Shaping a Nanobody Against a Bacillota Glutaredoxin Domain

The surface this nanobody covers on its target, a glutaredoxin domain-containing protein from Bacillota, is built from strand residues, a short stretch of helix and neighbouring loops. It mixes hydrophobic side chains with acidic ones. All structures and binding effects described here come from computation, not experiment.

Target sequence: MKLIMYGTEICPDCVKAKEALMNSKDIELDYRNITDNTATLKEFLSYRDHDELFTQVKEDGRIGIPFFILEDGTKTLEISDFILLDTIEDDNTKNSCSIDGKGHC

Starting nanobody: QVQLQESGGGLVQAGGSLRLSCAVSGISFSISLMYWYRQAPGKQRELVAIIDITGLTRYADSAKGRFTISRDNTKNTVYLQMDNLKPEDTAVYYCNAYRRGTHYWGQGTQVTVSS

This is the structural model for those sequences.
């Protein structure tokens, strides 16, 4: 199945999510790195600026990544909505980055 | 309009096998998390197995090595293969789908394991 992910290599949550999805044989991951070029960044910002999913993200001063678009067009910021993460961690790697490096990116 | 229909339950002797099926309609099955739960008389409902959209699985300790969850996206069906059944596996087994923050439940199928 096809899955779109917007993220960047400097976001720990994005790296973790990308690895989990790349290791799945059943996923055709369309990974879009928002720090590779301005075209990709503009694509992401068109969602971030207009979609209600990002209302709280903007209030909190977060980026809003990793961002997923599922095969049926469903948009989510939570990989756990559709994937079991293989890593069962007690540490804070689950906390995504924010402006201060804590919480969601 | 969302419907989950379990089947394949019944009476089986200890050490036997059963295959449960759950047919799903009214949601996008291929992008739904699928669960099997069970509830024995007088006990709380407990998780048995999970399968995600990639086919990655997780099992309760009581099910590991004996039970196998699988899915067929062409038939919108999730399965639970139960091998080496024990009397303590006797329960009503429920199919569950998770989609967009909502859990959808089937009506359940009875599994009875005699010693």
């Amino acid at each position: 199945m096809k899955l779109i992910m917007y993220g960047t290599e400097i976001c720990p949550d994005c790296v973790k999510a990308k690895e989990a999805l790349m290791n799945s044989k059943d996923i055709e991951l369309d990974y879009r790195n928002i720090t590779d070029n301005t075209a990709t960044l503009k694509e992401f910002l068109s969602y971030r600026d207009h979609d209600e999913l990002f209302t709280q993200v903007k209030e909190d001063g977060r980026i809003g990544i990793p961002f997923f678009i599922l095969e049926d067009g469903t948009k989510t910021l939570e990989i756990s909505d559709f994937i079991l993460l293989d890593t069962i961690e007690d540490d804070n790697t689950k906390n995504s980055c924010s402006i201060d490096g804590k919480g969601h990116c | 309009q969302v419907q989950l229909q379990e089947s394949g339950g019944g009476l089986v002797q200890a050490g036997g096998s059963l295959r449960l099926s759950c047919a799903v309609s009214g949601i996008s099955f291929s992008i739904s998390l699928m669960y099997w739960y069970r509830q024995a008389p007088g006990k709380q409902r407990e998780l048995v197995a999970i399968i995600d959209i990639t086919g990655l699985t997780r099992y309760a300790d009581s099910a590991k090595g004996r039970f196998t969850i699988s899915r067929d996206n062409t038939k919108n069906t999730v399965y639970l293969q139960m091998d080496n059944l024990k009397p303590e596996d006797t329960a009503v087994y429920y199919c569950n789908a998770y989609r967009r923050g909502t859990h959808y439940w089937g009506q359940g199928t009875q599994v009875t394991v005699s010693s």

Residues are numbered sequentially along each chain, not by an antibody scheme. The binder's CDR2 loop lies along target F82, I83 and L84 and reaches target M1, S24 and I27. CDR1 meets target M1, D72, D81 and F82, while CDR3 meets target D72, T74 and D81. Each step mutates the running best, which at first is the starting nanobody.

Step 1 is D52F in CDR2. Binder D52 rests against target I83 and L84 and hydrogen bonds to the L84 backbone. The predicted consequence for complex formation is a loss, and the mutation is dropped. The variant cannot be placed reliably on the target. Phenylalanine has no side-chain group to make that hydrogen bond, which is a plausible cause.

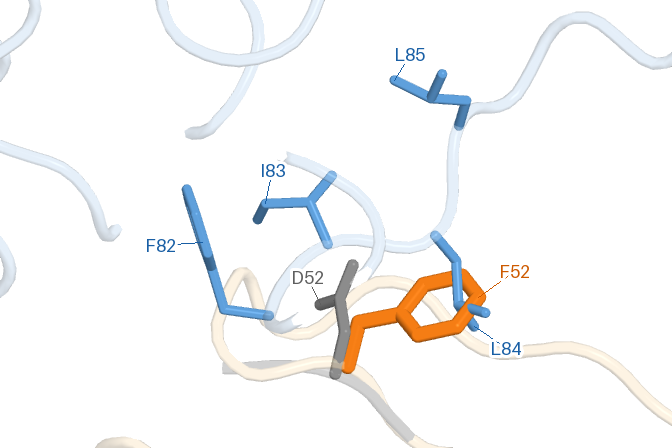
D52F laid onto the earlier pose, with the old side chain gray, the new one orange, and target F82, I83, L84 and L85 blue. These views use one predicted model apiece and draw its polar contacts as dashes; a bond that most other predictions lack is treated as absent in the text.

Step 2 combines I50Y and D52W, putting aromatic rings at two binder positions that touch target L84. The pair is predicted to weaken the interaction and is set aside. No dependable binding geometry emerges. Crowding and loss of the aspartate's hydrogen bond are both possible, but this step cannot separate them.

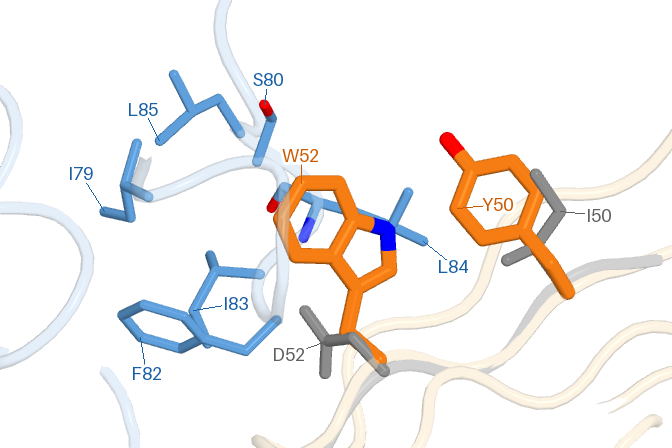
I50Y and D52W laid onto the earlier pose, near target S80, F82, I83 and L84.

Step 3 makes D52W alone, again replacing the side chain that bonds to the backbone of target L84. Modelled binding deteriorates, so the starting design stands. The new contacts are uncertain, but tryptophan evidently does not need I50Y to cause a loss. With D52F, this suggests that a large ring is a poor substitute for a small polar group beside the target backbone.

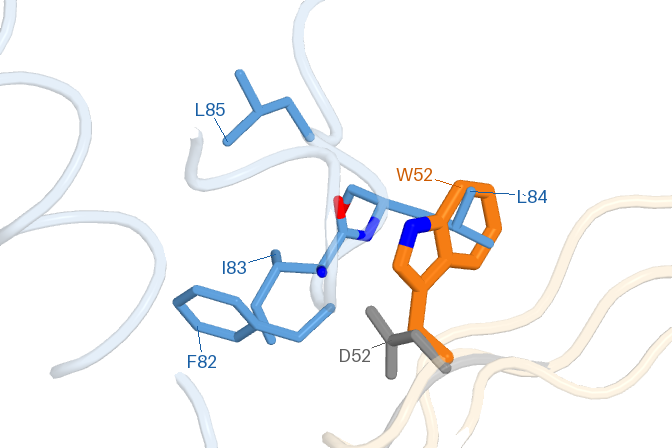
D52W laid onto the earlier pose, beside target F82 through L85.

Step 4 makes I50V and L56Y, at two CDR2 residues that lean on target L84. Placed in the running best, they shift predicted binding favorably, and both are carried forward. Binder V50 and Y56 still touch that leucine, so the contacts do not explain the gain. One smaller and one broader side chain may fit around it better, though neither can be credited alone.

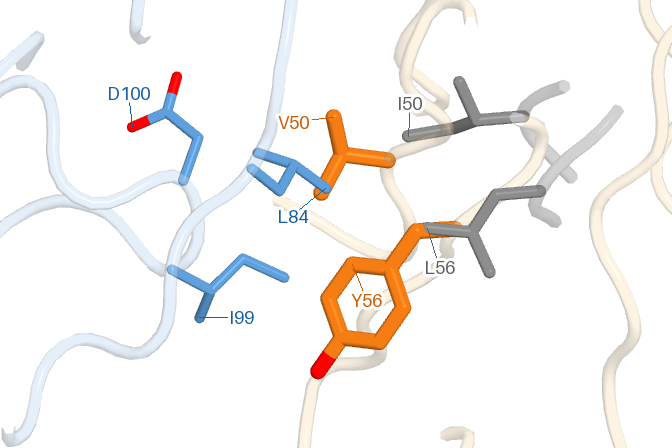
I50V and L56Y with target L84, I99 and D100.

Step 5 pairs I31P with R58L. Binder I31, in CDR1, now touches target M1, L70 and D72, and binder R58 lies against target L84. After these mutations, a large loss in affinity is expected, and neither is kept. The complex has no trustworthy arrangement. Proline may distort CDR1, or leucine may lack the reach and polarity of arginine.

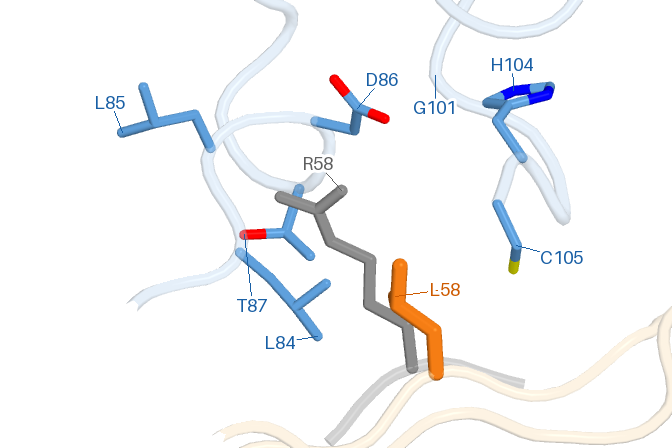
R58L with target L84, L85, D86 and T87.

Step 6 introduces V50L and Y98T. Binder V50 touches target L84, while binder Y98, in CDR3, contacts target D81 and hydrogen bonds to it. The mutant is computed to be strongly affinity-reducing and is discarded. Its position on the target is unresolved. Threonine keeps a hydroxyl but may be too short to reach the aspartate, and the larger leucine could also contribute.

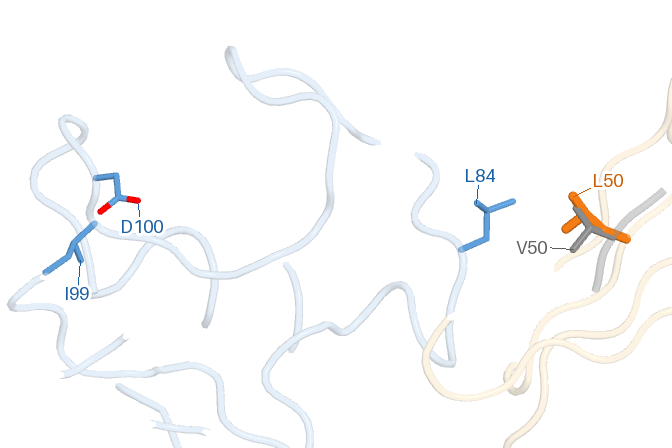
V50L with target L84, I99 and D100.

Step 7 joins R58L to Y98I, changing the arginine beside target L84 and the tyrosine bonded to target D81. For complex formation, the prediction is a large loss, and the running best stays. No reliable structure shows the new contacts, though an isoleucine side chain cannot hydrogen bond. Binder R58 and Y98 may both matter, but neither has been changed alone.

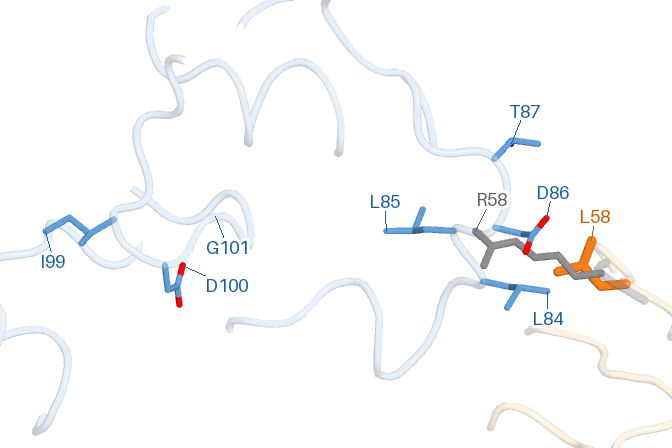
R58L beside target L84 through T87 and I99 through G101.

Step 8 makes Y56F and T57N. Binder Y56 touches target L84, and binder T57 has no steady contact with the target. The pair leaves the predicted interaction about the same and is not adopted. Binder F56 keeps the contact with target L84, which binder N57 only grazes. The tyrosine hydroxyl therefore seems dispensable, as one might expect against a hydrocarbon side chain.

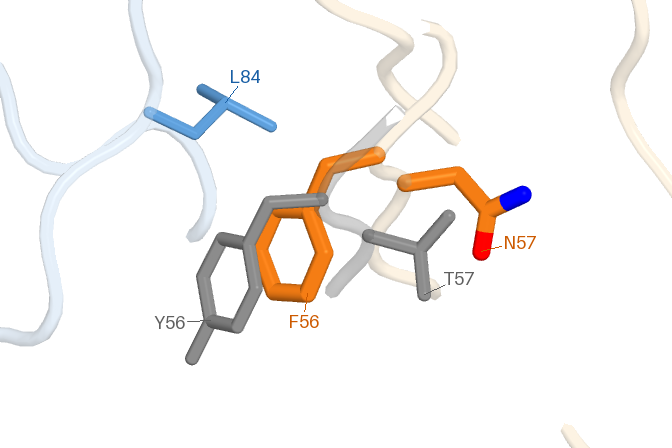
Y56F and T57N with target L84.

Step 9 combines I31V and T54W. Binder I31 meets target M1, L70 and D72, and binder T54, in CDR2, sits against target S24, I27 and I83. Computed binding deteriorates sharply, and both mutations are dropped. The variant finds no convincing placement. Tryptophan may be too bulky for the space threonine occupies, although shortening binder I31 could carry its own cost.

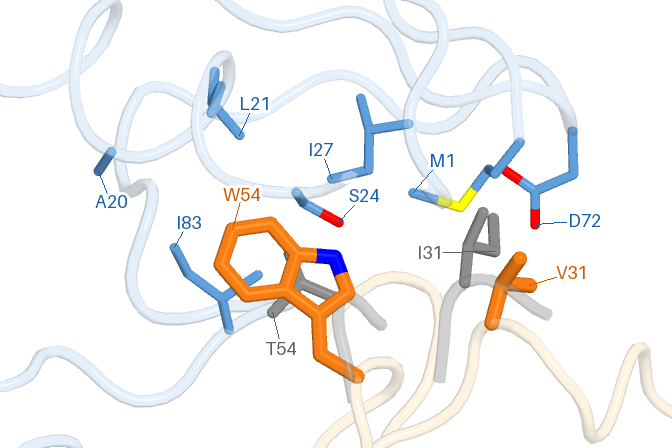
I31V and T54W with target M1, S24, I27, D72 and I83.

Step 10 combines T54G and R100P. Binder T54 contacts target S24, I27 and I83, and binder R100, in CDR3, contacts target T74. In the running best, they produce a large favorable shift in predicted binding, and both are retained. Binder G54 only brushes target K25, I27 and I83, while binder P100 rests on target D81. Glycine may relieve crowding or ease a turn in CDR2, and proline may stiffen CDR3. This step cannot divide the credit between them.

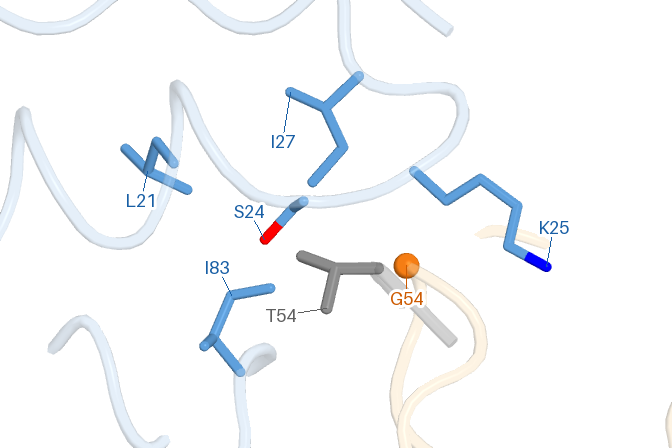
T54G with target L21, S24, K25, I27 and I83.

Step 11 is L33Q, at a CDR1 residue lying against target D81 and F82. After this mutation, the binder is expected to show much lower affinity than the running best, so leucine stays. Binder Q33 keeps both contacts and adds hydrogen bonds to the backbone of target S80 and D81. A buried amide must give up its bonds to water, and the new ones probably fail to repay that cost and the loss of a hydrophobic partner for target F82.

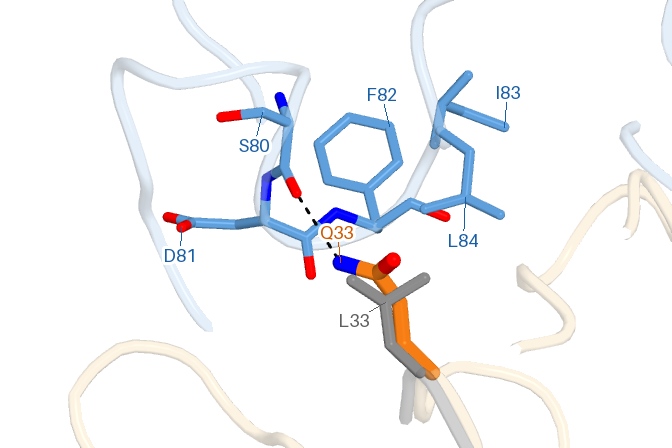
L33Q with target S80, D81, F82, I83 and L84.

Step 12 makes L33Q together with S28M. Binder S28 touches and hydrogen bonds to target D72, and binder L33 covers target D81 and F82. The prediction classes this mutant as affinity-reducing, and it is not kept. Binder Q33 makes the same contacts as in step 11, while binder M28 meets target E71. The pose shifts, with binder P100 gaining target T74 and binder I31 losing target L70. The loss is smaller than with L33Q alone, so the rearrangement may partly offset the glutamine's cost.

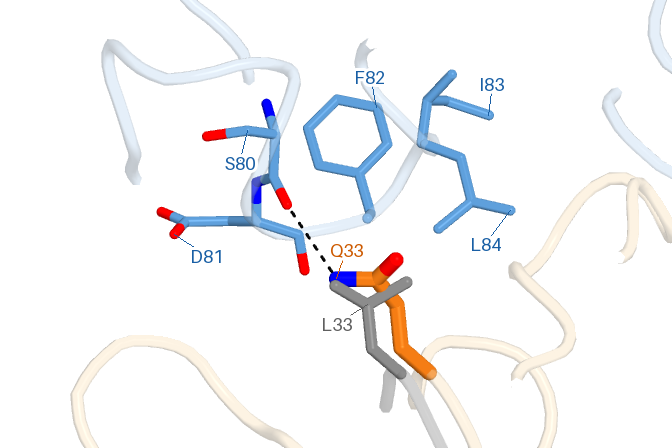
L33Q in the double mutant, with target S80 through L84.

Step 13 introduces D52S and Y56R. Binder D52 touches target I83 and L84 and bonds to the L84 backbone, while binder Y56 now only skims target L84. The computed consequence is a large loss in binding, and the pair is rejected. Binder S52 keeps the packing but loses the hydrogen bond. Binder R56 touches target L84, hydrogen bonds to target S24 and forms a salt bridge with target D86, and in the shifted pose binder I53 meets target I83. The missing backbone bond is a likely factor, consistent with D52F and D52W, but the arginine may share the blame.

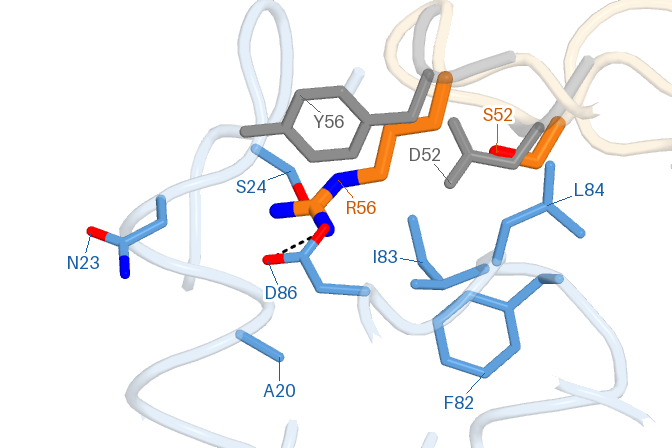
D52S and Y56R with target S24, I83, L84 and D86.

Step 14 is I31T, at the CDR1 residue touching target M1, L70 and D72. This mutation is predicted to strengthen the interaction, and it joins the running best. Binder T31 keeps those contacts and adds a hydrogen bond to target D72, and binder P100 gains contact with target T74. Threonine is branched like isoleucine, so it probably suits this mixed patch by offering a methyl group for packing and a hydroxyl for the carboxylate.

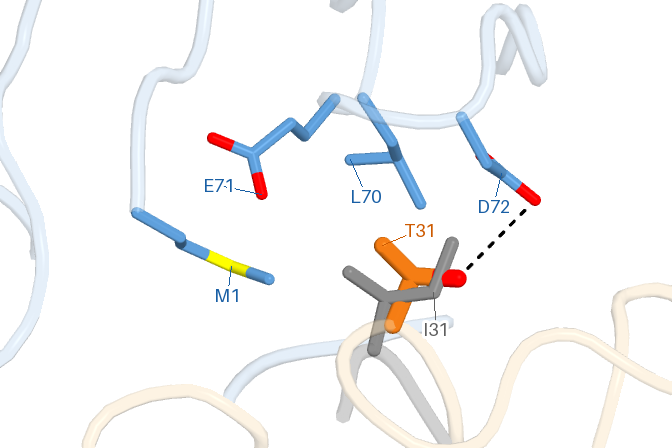
I31T with target M1, L70, E71 and D72.

Step 15 is Y56W, which enlarges the binder ring lying on target L84. Predicted binding holds roughly steady, and tyrosine remains. Binder W56 contacts target S24 instead, apparently trading one contact for another of similar worth. Together with step 8, this suggests that the position accepts different aromatic side chains.

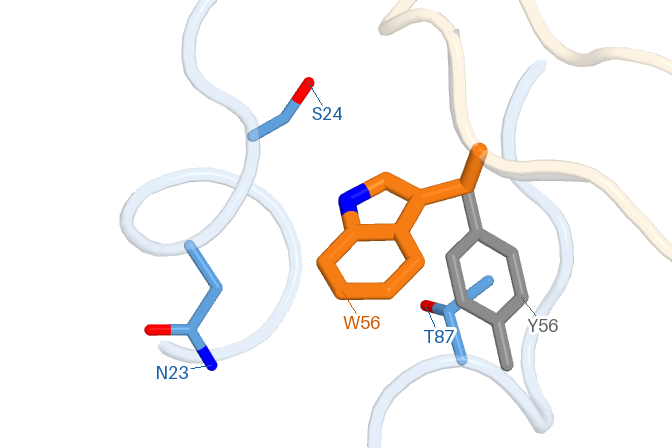
Y56W with the old binder laid onto the new pose, near target N23, S24 and T87.

Step 16 makes T31R and P100R. Binder T31 touches target M1 and L70 and bonds to target D72, and binder P100 lies against target T74 and D81. Placed in the running best, they shift modelled binding very unfavorably and are discarded. No credible complex results. Arginine might seem a natural partner for target D72, but it may be too long for the threonine's site, and removing proline may loosen CDR3.

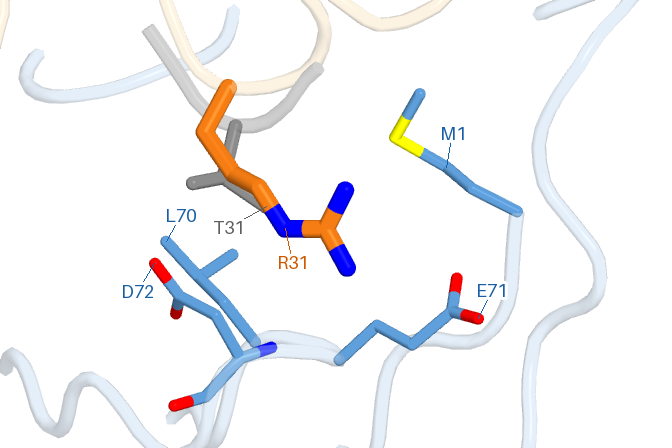
T31R with target M1, L70, E71 and D72.

Step 17 pairs Y56R with P100R, replacing the binder's tyrosine on target L84 and its proline on target T74 and D81. Afterward, expected affinity falls far below that of the running best, which stays unchanged. Binder R56 touches target L84, bonds to its backbone and forms a salt bridge with target D86. Binder R100 touches target T74 but not D81. Exposed salt bridges often contribute little, and this one seemingly cannot make up for losing the ring, the proline or both.

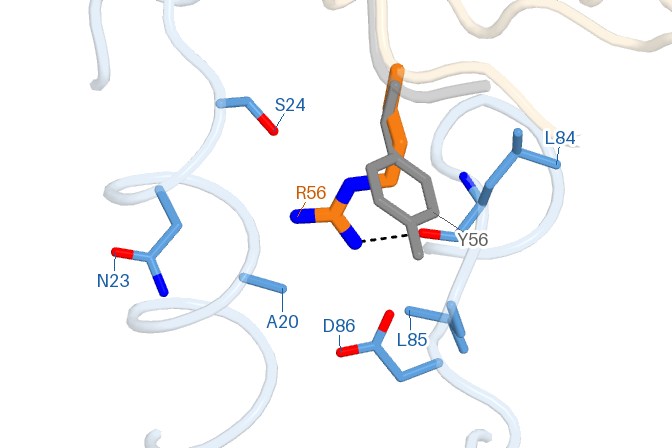
Y56R with target S24, L84, L85 and D86.

Step 18 combines T31V and I53W. Binder T31 touches target M1 and L70 and bonds to target D72. Binder I53 nestles against target M1, I27 and F82, and its backbone hydrogen bonds to that of F82. The mutant is predicted to be strongly affinity-reducing and is dropped. Binder V31 loses the hydrogen bond and the contact with target M1. Binder W53 keeps its neighbours and reaches target L3 but loses the backbone bond, while binder R58 gains a salt bridge with target D86. The bulky ring may push the backbones apart, although either mutation could account for the loss.

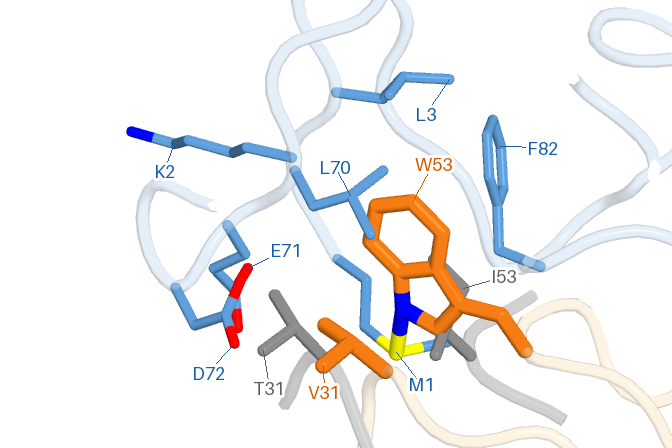
T31V and I53W with target M1, L3, L70, D72 and F82.

The best design overall is the one from step 14, carrying I31T, I50V, T54G, L56Y and R100P. Its predicted binding is far better than that of the starting nanobody, and confidence in its modelled interface is moderate.

Final nanobody: QVQLQESGGGLVQAGGSLRLSCAVSGISFSTSLMYWYRQAPGKQRELVAVIDIGGYTRYADSAKGRFTISRDNTKNTVYLQMDNLKPEDTAVYYCNAYRPGTHYWGQGTQVTVSS

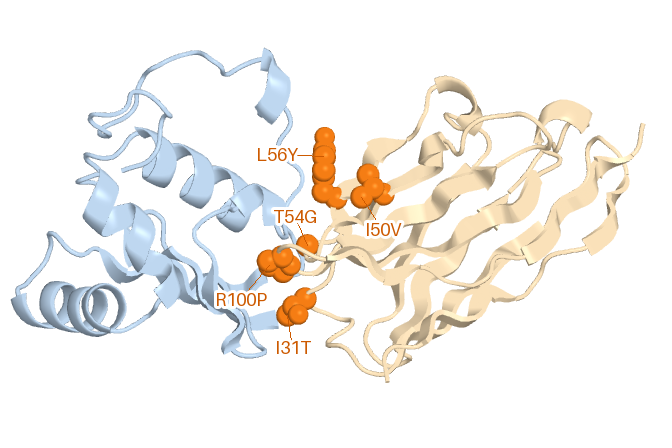
The whole final complex, with the target pale blue, the binder pale orange and the side chains that differ from the start as orange spheres.

Against this target, the predictions favor a binder that covers the hydrophobic loop from target F82 to L85 while hydrogen bonding to its backbone. Binder I53, D52 and R58 supply those bonds, to target F82, L84 and L85 respectively. The favored designs keep aspartate at binder position 52 and a hydrophobic leucine at 33, and they flank target L84 with valine at binder position 50 and an aromatic ring at 56.

Around the target's acidic residues, the predictions favor a compact hydrogen bond donor, threonine, at binder position 31. Binder R99 forms a salt bridge with target D72 and bonds to target T74, though it is never varied, and binder Y98 bonds to target D81. Glycine at binder position 54 and proline at 100 are favored as a pair.

The predictions disfavor aromatic rings at binder position 52 and glutamine at 33. Less certainly, because the evidence comes from paired mutations, they disfavor tryptophan at 53 or 54, proline or valine at 31, arginine at 31, 56 or 100, and replacing binder R58 or Y98. Added polar contacts are not enough on this surface, and they appear to help most when the existing packing and backbone bonds are preserved.